# Shaping a nanobody against a DUF465 protein

The target is a DUF465 domain-containing protein from Adhaeribacter, and the sequence used here may be just one domain of it. The binding site is mostly helical, with a short loop between the helices, and it mixes hydrophobic side chains with polar and charged ones.

Target sequence: MDKHAKLKELREHLAAFEEETQENNREVAAICQRMLDGKVYGDEANVISQKNSRLKSLEELKIKKRREIKEVESSLQQPLFKS

The binder is a 126-residue nanobody, numbered sequentially along the chain rather than by an antibody scheme.

Starting nanobody: QVQLQESGGGLVQAGGSLRLSCAASGSISGILFTGWYRQAPGKEREFVAGININGRIFYADSVKGRFTISRDNAKNTVYLQMNSLKPEDTAVYYCAVLKLEPLGGFPDILLVYFYWGQGTQVTVSS

Here is the predicted structure of the unmutated complex.
Amino acid sequence: MDKHAKLKELREHLAAFEEETQENNREVAAICQRMLDGKVYGDEANVISQKNSRLKSLEELKIKKRREIKEVESSLQQPLFKS
Amino acid sequence: QVQLQESGGGLVQAGGSLRLSCAASGSISGILFTGWYRQAPGKEREFVAGININGRIFYADSVKGRFTISRDNAKNTVYLQMNSLKPEDTAVYYCAVLKLEPLGGFPDILLVYFYWGQGTQVTVSS
Repeated sequence: MDKHAKLKELREHLAAFEEETQENNREVAAICQRMLDGKVYGDEANVISQKNSRLKSLEELKIKKRREIKEVESSLQQPLFKS
Repeated sequence: QVQLQESGGGLVQAGGSLRLSCAASGSISGILFTGWYRQAPGKEREFVAGININGRIFYADSVKGRFTISRDNAKNTVYLQMNSLKPEDTAVYYCAVLKLEPLGGFPDILLVYFYWGQGTQVTVSS
């Protein structure tokens, strides 16, 4: 796979992780708003715990993916072929 | 981490009163909401009463007019005064908080956490 195709793939994975992060945040925010409005029923702690665990995993995945992207970008900027 | 300790449960006759306490200790900053929940055998846990960071108070319809929630910020304690108790109020009562905390390994990211106490038994006999 050439380096430009690899970058496109890596950026697509990062974008998917960012999208899942935003959806996860929206779901937690909705739960919190219901709690603050007094509309909460008893299972929300389990749901929040699951979302937080996934959020931690997503942050780790995004960091790893950003490193991979930076490595490929750096390899494209080697001085031997830049004017 | 926040620790929650409930107290004040017990056996009481119908029509009687109890006062539950929920004392919070440890990392108590960032608490957005403190609530009381209850669970009777074979039933799902249900909301009873809560108080948010702005002091707004909420009650389940089944307890309105009988139960009063209050907060003593100096003691980091939330109370549930339960009057006119009925056998249907028999349950384990749990204190819970909704709290902002840094995500482990990512201190600039604040997440919402929900913590439970261990519960206190309330039994209302007829």

Every structure and outcome here is a prediction, and none rests on measured binding. Each variant is built on the running best and compared with it, beginning with the starting nanobody. Substitutions are always in the binder.

## Variant 1: L98K/F106Y

Q: What does L98K/F106Y do in CDR3?

A: The variant is predicted to bind much worse and is dropped. Originally, binder Leu98 rests against target Cys32 and Met35, while binder Phe106 lies across target Glu59, Glu60 and Ile63. The variant has no reliable pose, so its contacts are unknown. A lysine's charge may suit that nonpolar patch poorly, but either substitution could be responsible.

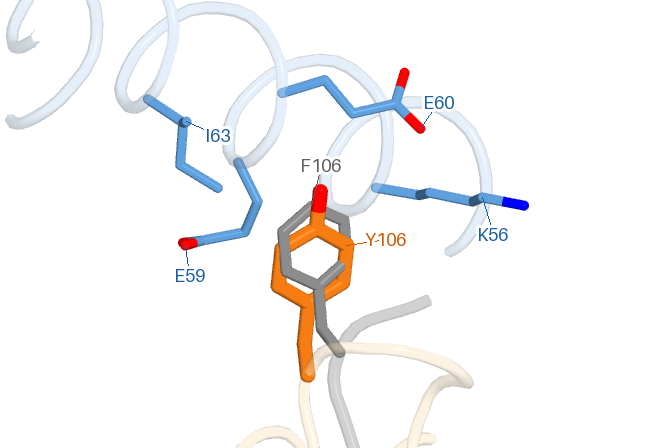
F106Y beside target Lys56, Glu59, Glu60 and Ile63, with the old side chain in gray, the new one in orange and target residues in blue. Only one of the repeated predictions is pictured each time, with dashes for its possible hydrogen bonds; some don't hold up in repeat predictions, and the text doesn't count them.

## Variant 2: F33S/L103I

Q: How does the binder fare with F33S in CDR1 and L103I in CDR3?

A: It is predicted to bind worse, so the start remains the running best. Binder Phe33 only grazes target Met35 and Leu36, and binder Leu103 leans on target Lys56. Serine removes a ring and isoleucine moves a branch toward the backbone, but the new pose is too uncertain to show which matters.

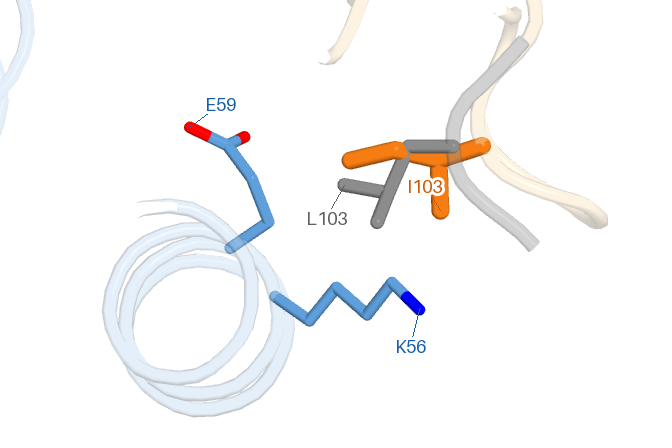
L103I with target Lys56 and Glu59.

## Variant 3: V112A/F114G

Q: What happens when V112A/F114G shrinks two CDR3 side chains?

A: Predicted binding is much worse, and neither is kept. Binder Val112 meets target Val28 and Cys32, with its backbone hydrogen-bonded to target Asn52. Binder Phe114 covers target Met35 and Ala45. No dependable pose emerges, though losing so much hydrophobic surface is a plausible cause.

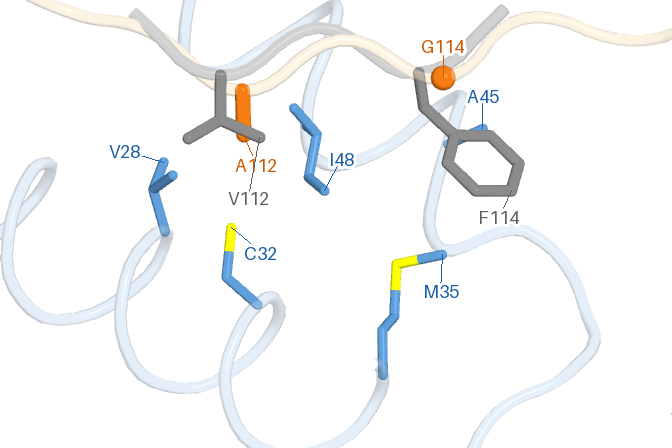
V112A/F114G with target Val28, Cys32, Met35, Ala45 and Ile48.

## Variant 4: F58R/F106W

Q: What comes of replacing two phenylalanines through F58R/F106W?

A: This pair is predicted to bind worse and is set aside. Binder Phe58, in CDR2, sits against target Leu36, Asp37 and Gly38. Arginine might seem a natural partner for that aspartate, but the variant cannot be placed with confidence. Neither the arginine nor the larger ring at binder position 106 can be blamed alone.

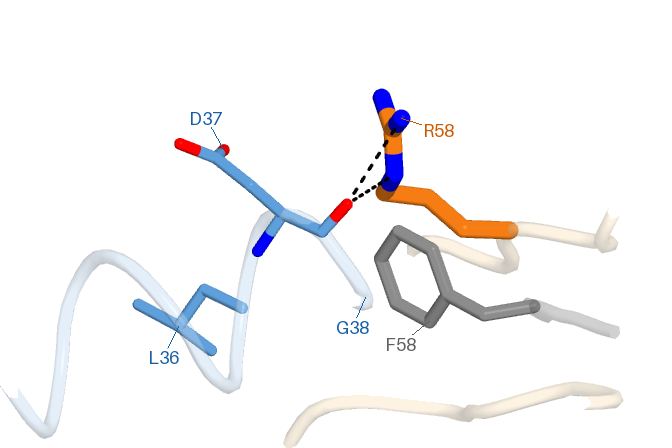
F58R with target Leu36, Asp37 and Gly38.

## Variant 5: F58T/L111I

Q: What about F58T in CDR2 with L111I in CDR3?

A: The variant is predicted to bind much better and becomes the running best. Where the phenylalanine lay against target residues 36 to 38, binder Thr58 hydrogen-bonds to the backbone of target Gly38 and contacts Gly38 and Val40. Binder Ile111 keeps the leucine's contact with target Asn52 but not with Leu55, which binder Leu103 now reaches.

Nearby, binder Asn52 settles against target Leu36, and binder Arg56 bonds to the backbone of target Asp37. Binder Leu98 loses target Cys32, and binder Val112 loses target Val28. A small polar side chain may let CDR2 fit the target's exposed backbone more closely, although the gain belongs to the pair.

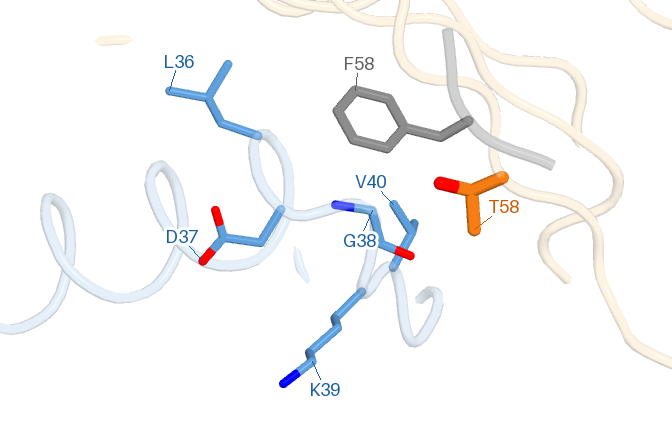
F58T with target Leu36, Asp37, Gly38, Lys39 and Val40.

## Variant 6: F33I/N52T/R56K

Q: How does F33I/N52T/R56K affect the binder?

A: It is predicted to bind worse, leaving variant 5 in place. Binder Thr52 and Lys56 still touch target Leu36 and Asp37, respectively, but lose the hydrogen bonds that asparagine and arginine made to those backbones. Binder Thr58 loses its bond too. Binder Ile33 keeps target Met35 and trades Val40 for Leu36. Even conservative swaps seem able to undo a polar network, probably because hydrogen bonds need precise reach.

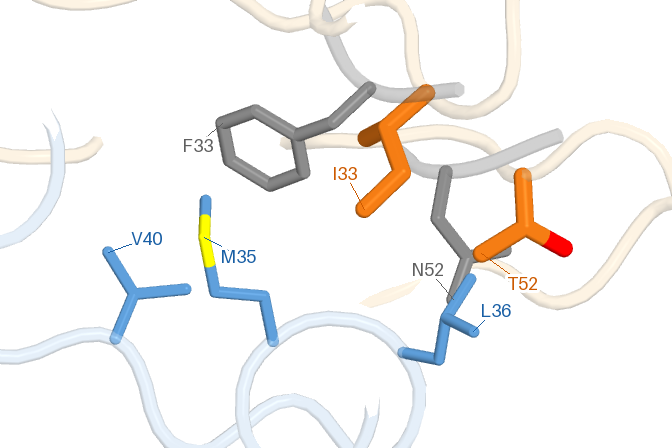
F33I and N52T with target Met35, Leu36 and Val40.

## Variant 7: G104A/V112P/Y113S

Q: Where does G104A/V112P/Y113S take CDR3?

A: The model is predicted to bind better, and all three carry forward. Binder Pro112 contacts target Val28 and Cys32, whereas valine in the running best met Cys32 and Ile48. The backbone bond to target Asn52 survives. Binder positions 104 and 113 just brush target Lys56 and Asn52, respectively, both before and after. Framework Arg45 of the binder gains a hydrogen bond to target Asn46. Proline and alanine restrict backbone motion and may steady the loop, but no substitution is tested alone.

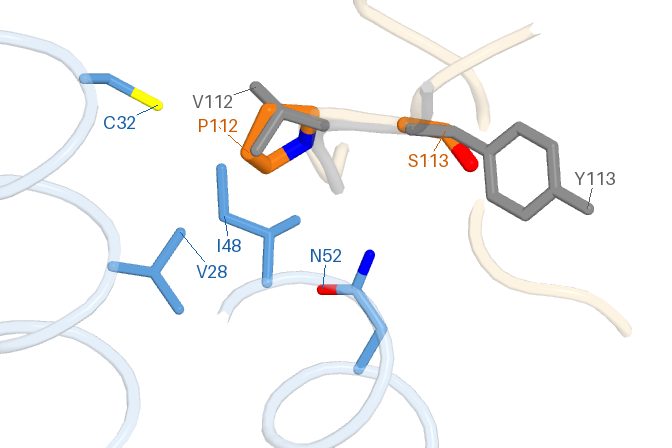
V112P and Y113S with target Val28, Cys32, Ile48 and Asn52.

## Variant 8: L98F/A104Y

Q: What follows from adding two aromatic rings with L98F/A104Y?

A: Predicted binding gets worse, so variant 7 stays. Binder Phe98 adds target Cys32 to the leucine's Met35 contact, and binder Pro112 reaches target Ile48. Binder Tyr104, like alanine, hardly meets target Lys56. Meanwhile, the bond from binder Arg45 to target Asn46 disappears, so the extra bulk may disturb the fit elsewhere.

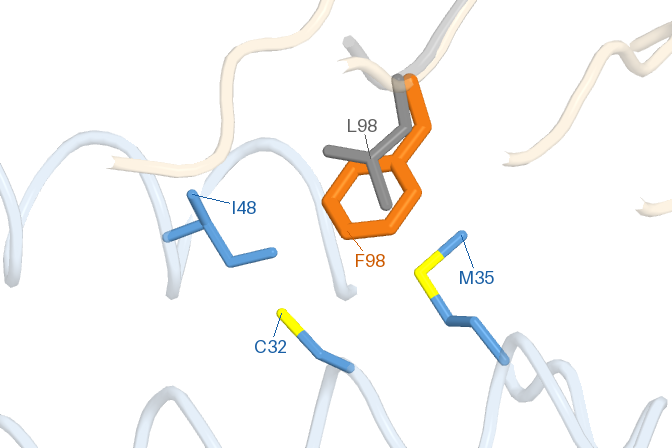
L98F with target Cys32, Met35 and Ile48.

## Variant 9: N52H/L98Y

Q: How do N52H and L98Y work out together?

A: They are predicted to bind much worse and are discarded. Binder His52 stays against target Leu36 without the asparagine's backbone bond. Binder Tyr98 moves from target Met35 to Cys32 and Leu36. Binder Phe33 trades target Met35 and Val40 for Leu36, and binder Arg45 loses its bond. The larger residues appear to push neighboring contacts out of register.

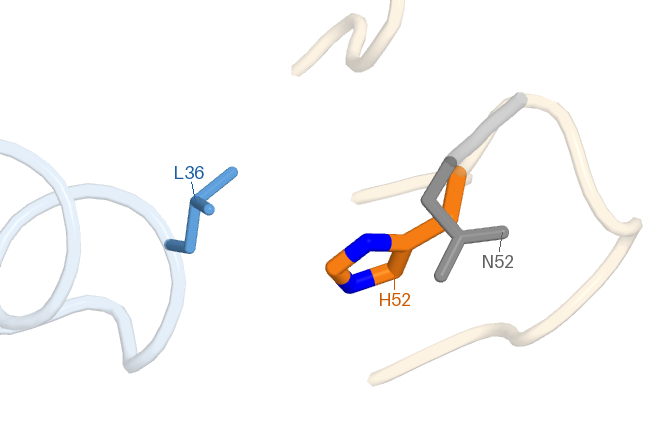
N52H near target Leu36, with the old binder laid onto the new pose.

## Variant 10: F33L/F106L

Q: What if F33L/F106L turns two rings into leucines?

A: The result is predicted to bind much worse and is not kept. Binder Leu33 holds target Met35 but loses Val40. Binder Leu106 retains target Glu59 and gives up Glu60 and Ile63. A new backbone bond joins binder Ala104 to target Lys56, while the one from binder Arg45 goes. Leucine is hydrophobic, but seemingly lacks the breadth to span these surfaces.

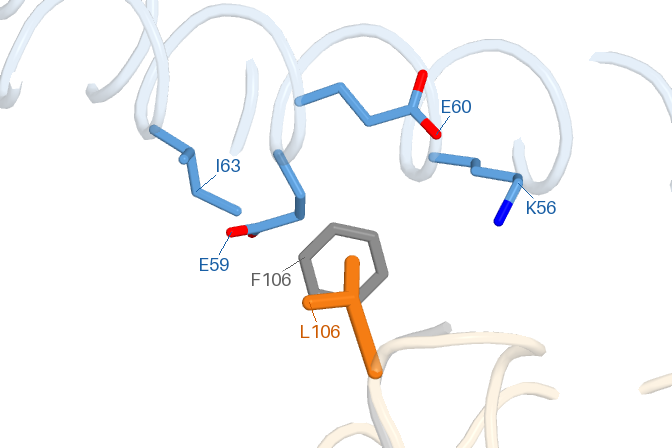
F106L with target Lys56, Glu59, Glu60 and Ile63.

## Variant 11: F33W/L98E/A104P

Q: What is the effect of F33W/L98E/A104P?

A: Binding is predicted to be much worse, and variant 7 continues. The pose shifts. Binder Trp33 meets target Leu36 instead of Met35 and Val40, and binder Glu98 leaves Met35 to skim target Cys32 and Leu36. Binder Pro104 remains marginal at target Lys56. Binder Arg45 and Asn52 both lose their hydrogen bonds. A charge beside a nonpolar patch and an oversized ring are both plausible causes.

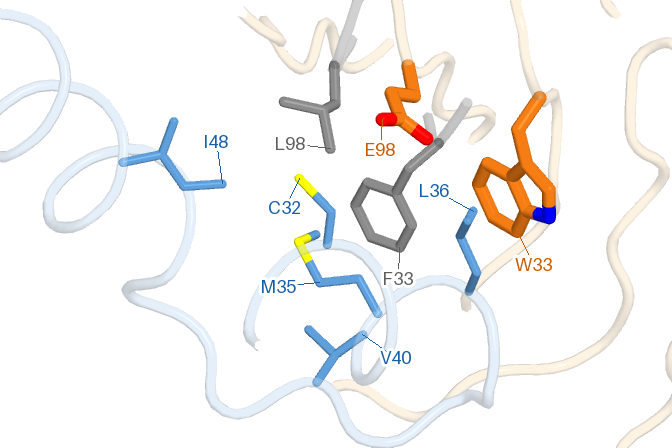
L98E and F33W with target Cys32, Met35, Leu36, Val40 and Ile48.

## Variant 12: F106Y/F114V

Q: How does CDR3 respond to F106Y/F114V?

A: The variant is predicted to bind worse and is dropped. Binder Tyr106 keeps target Glu59 and Ile63 but loses Glu60. Binder Val114 keeps target Met35 and Ala45 but no longer reaches Glu44. The bonds from binder Arg45 and Asn52 also vanish, suggesting that the effects spread beyond the two positions.

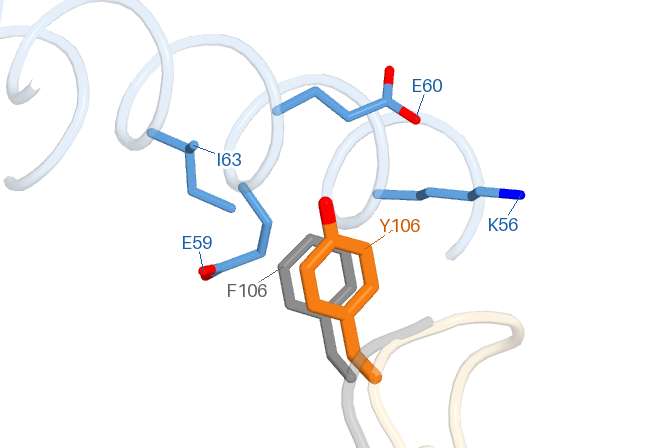
F106Y with target Lys56, Glu59, Glu60 and Ile63.

## Variant 13: I53Y/S113Y

Q: What does I53Y in CDR2 do alongside S113Y, which restores the original tyrosine?

A: This pair is predicted to bind better, giving a new running best. Binder Tyr53 rests against target Leu36, which isoleucine only grazed. Binder Tyr113 has no lasting target contact, where serine brushed target Asn52. Binder Pro112 gains target Ile48, while binder Arg56, Leu98 and Phe114 lose target Gly38, Met35 and Glu44, respectively. A ring covering an exposed leucine is an attractive explanation, though Tyr113 could help indirectly.

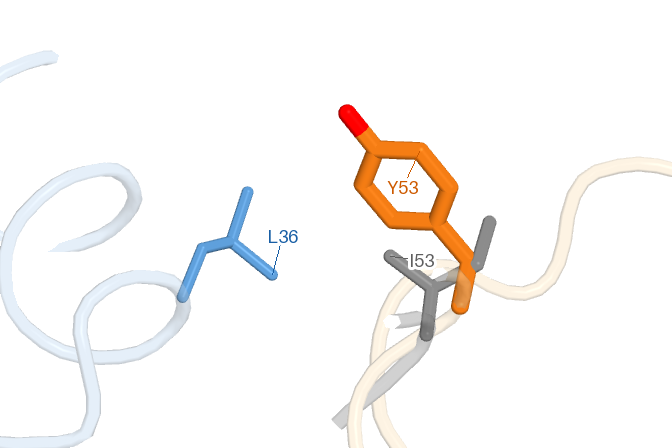
I53Y with target Leu36.

## Variant 14: F33Y/F106Y

Q: What do the two hydroxyl groups of F33Y/F106Y change?

A: With them, the binder is predicted to bind worse, so variant 13 stays. Binder Tyr33 preserves the contacts with target Met35 and Val40, and binder Leu98 regains Met35. Binder Tyr106 again keeps target Glu59 and Ile63 while losing Glu60. These small differences explain little, although shielding a hydroxyl from water without a bonding partner can be costly.

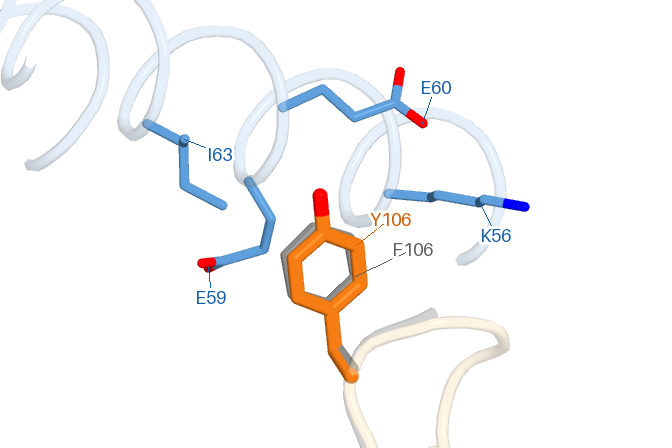
F106Y with target Lys56, Glu59, Glu60 and Ile63.

## Variant 15: N52S/L103F

Q: How does N52S/L103F compare?

A: It is predicted to bind worse and is set aside. Binder Ser52 touches target Leu36 but lacks the backbone bond. Binder Phe103 adds target Glu59 to the leucine's Lys56 and Leu55 contacts. However, binder Phe106, Ile109 and Pro112 lose target Glu60, Glu59 and Ile48, respectively, so the ring may be crowding its own loop.

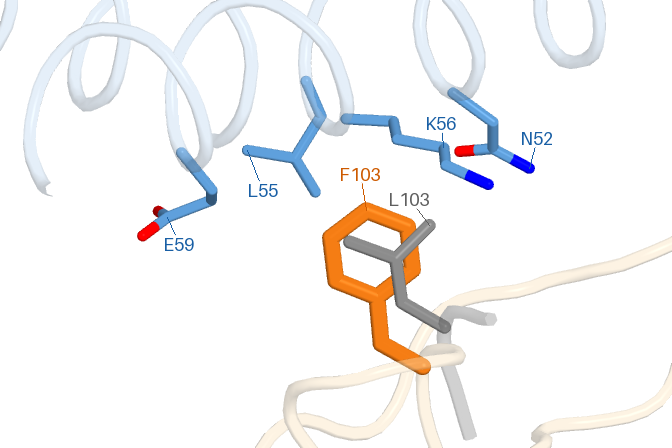
L103F with target Asn52, Leu55, Lys56 and Glu59.

## Variant 16: F33L/L103F

Q: What happens when F33L/L103F exchanges a phenylalanine and a leucine?

A: Predicted binding is much worse, and the running best is unchanged. Binder Leu33 loses target Val40 and scarcely reaches Met35. Binder Phe103 contacts target Leu55 and Lys56, just as leucine does. The visible loss is at binder position 33, echoing variant 10, though neither variant isolates it.

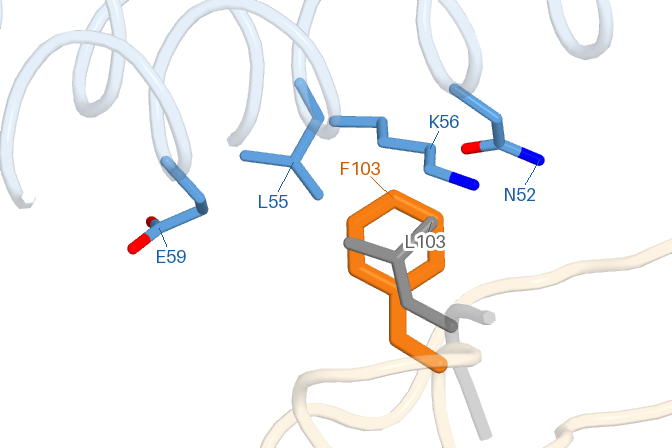
L103F with target Asn52, Leu55, Lys56 and Glu59.

## The resulting design

Variant 13 is the best overall. It carries I53Y/F58T/G104A/L111I/V112P, has a confidently modelled interface, and is predicted to bind much better than the start.

Final nanobody: QVQLQESGGGLVQAGGSLRLSCAASGSISGILFTGWYRQAPGKEREFVAGINYNGRITYADSVKGRFTISRDNAKNTVYLQMNSLKPEDTAVYYCAVLKLEPLAGFPDILIPYFYWGQGTQVTVSS

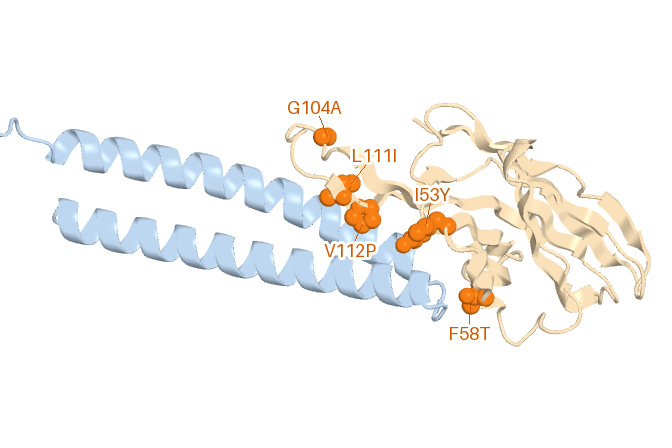
The whole final complex, with the target in pale blue, the binder in pale orange and side chains that differ from the start as orange spheres.

## What this target wants

Around target residues 35 to 40, the predictions favor hydrophobic cover combined with well-placed polar groups. Binder Phe33 spans target Met35 and Val40, and framework Phe47 also meets Val40. Binder Asn52 bonds to the backbone of target Leu36, with binder Tyr53 against the same residue. Binder Arg56 and the small Thr58 adjoin target Asp37 and Gly38, although their earlier hydrogen bonds are absent from the final model.

Along the helices, the predictions favor a largely nonpolar CDR3. Binder Pro112 meets target Val28, Cys32 and Ile48, while its backbone bonds to target Asn52, which binder Ile111 also touches. Binder Leu103 covers target Leu55 and Lys56. Binder Phe106 spans target Glu59, Glu60 and Ile63, with binder Ile109 also at Glu59. Binder Phe114 covers target Met35 and Ala45, flanked by framework Trp116 at Ala45 and the bond from binder Arg45 to target Asn46.

The predictions disfavor charged or aromatic residues at binder position 98, smaller ones at 114, and every replacement tried for binder Phe33, Asn52, Leu103 and Phe106. Because all substitutions came in combinations, these are patterns rather than individual verdicts. Overall, the predictions favor side chains that fit without displacing their neighbors, and added contact alone is not enough.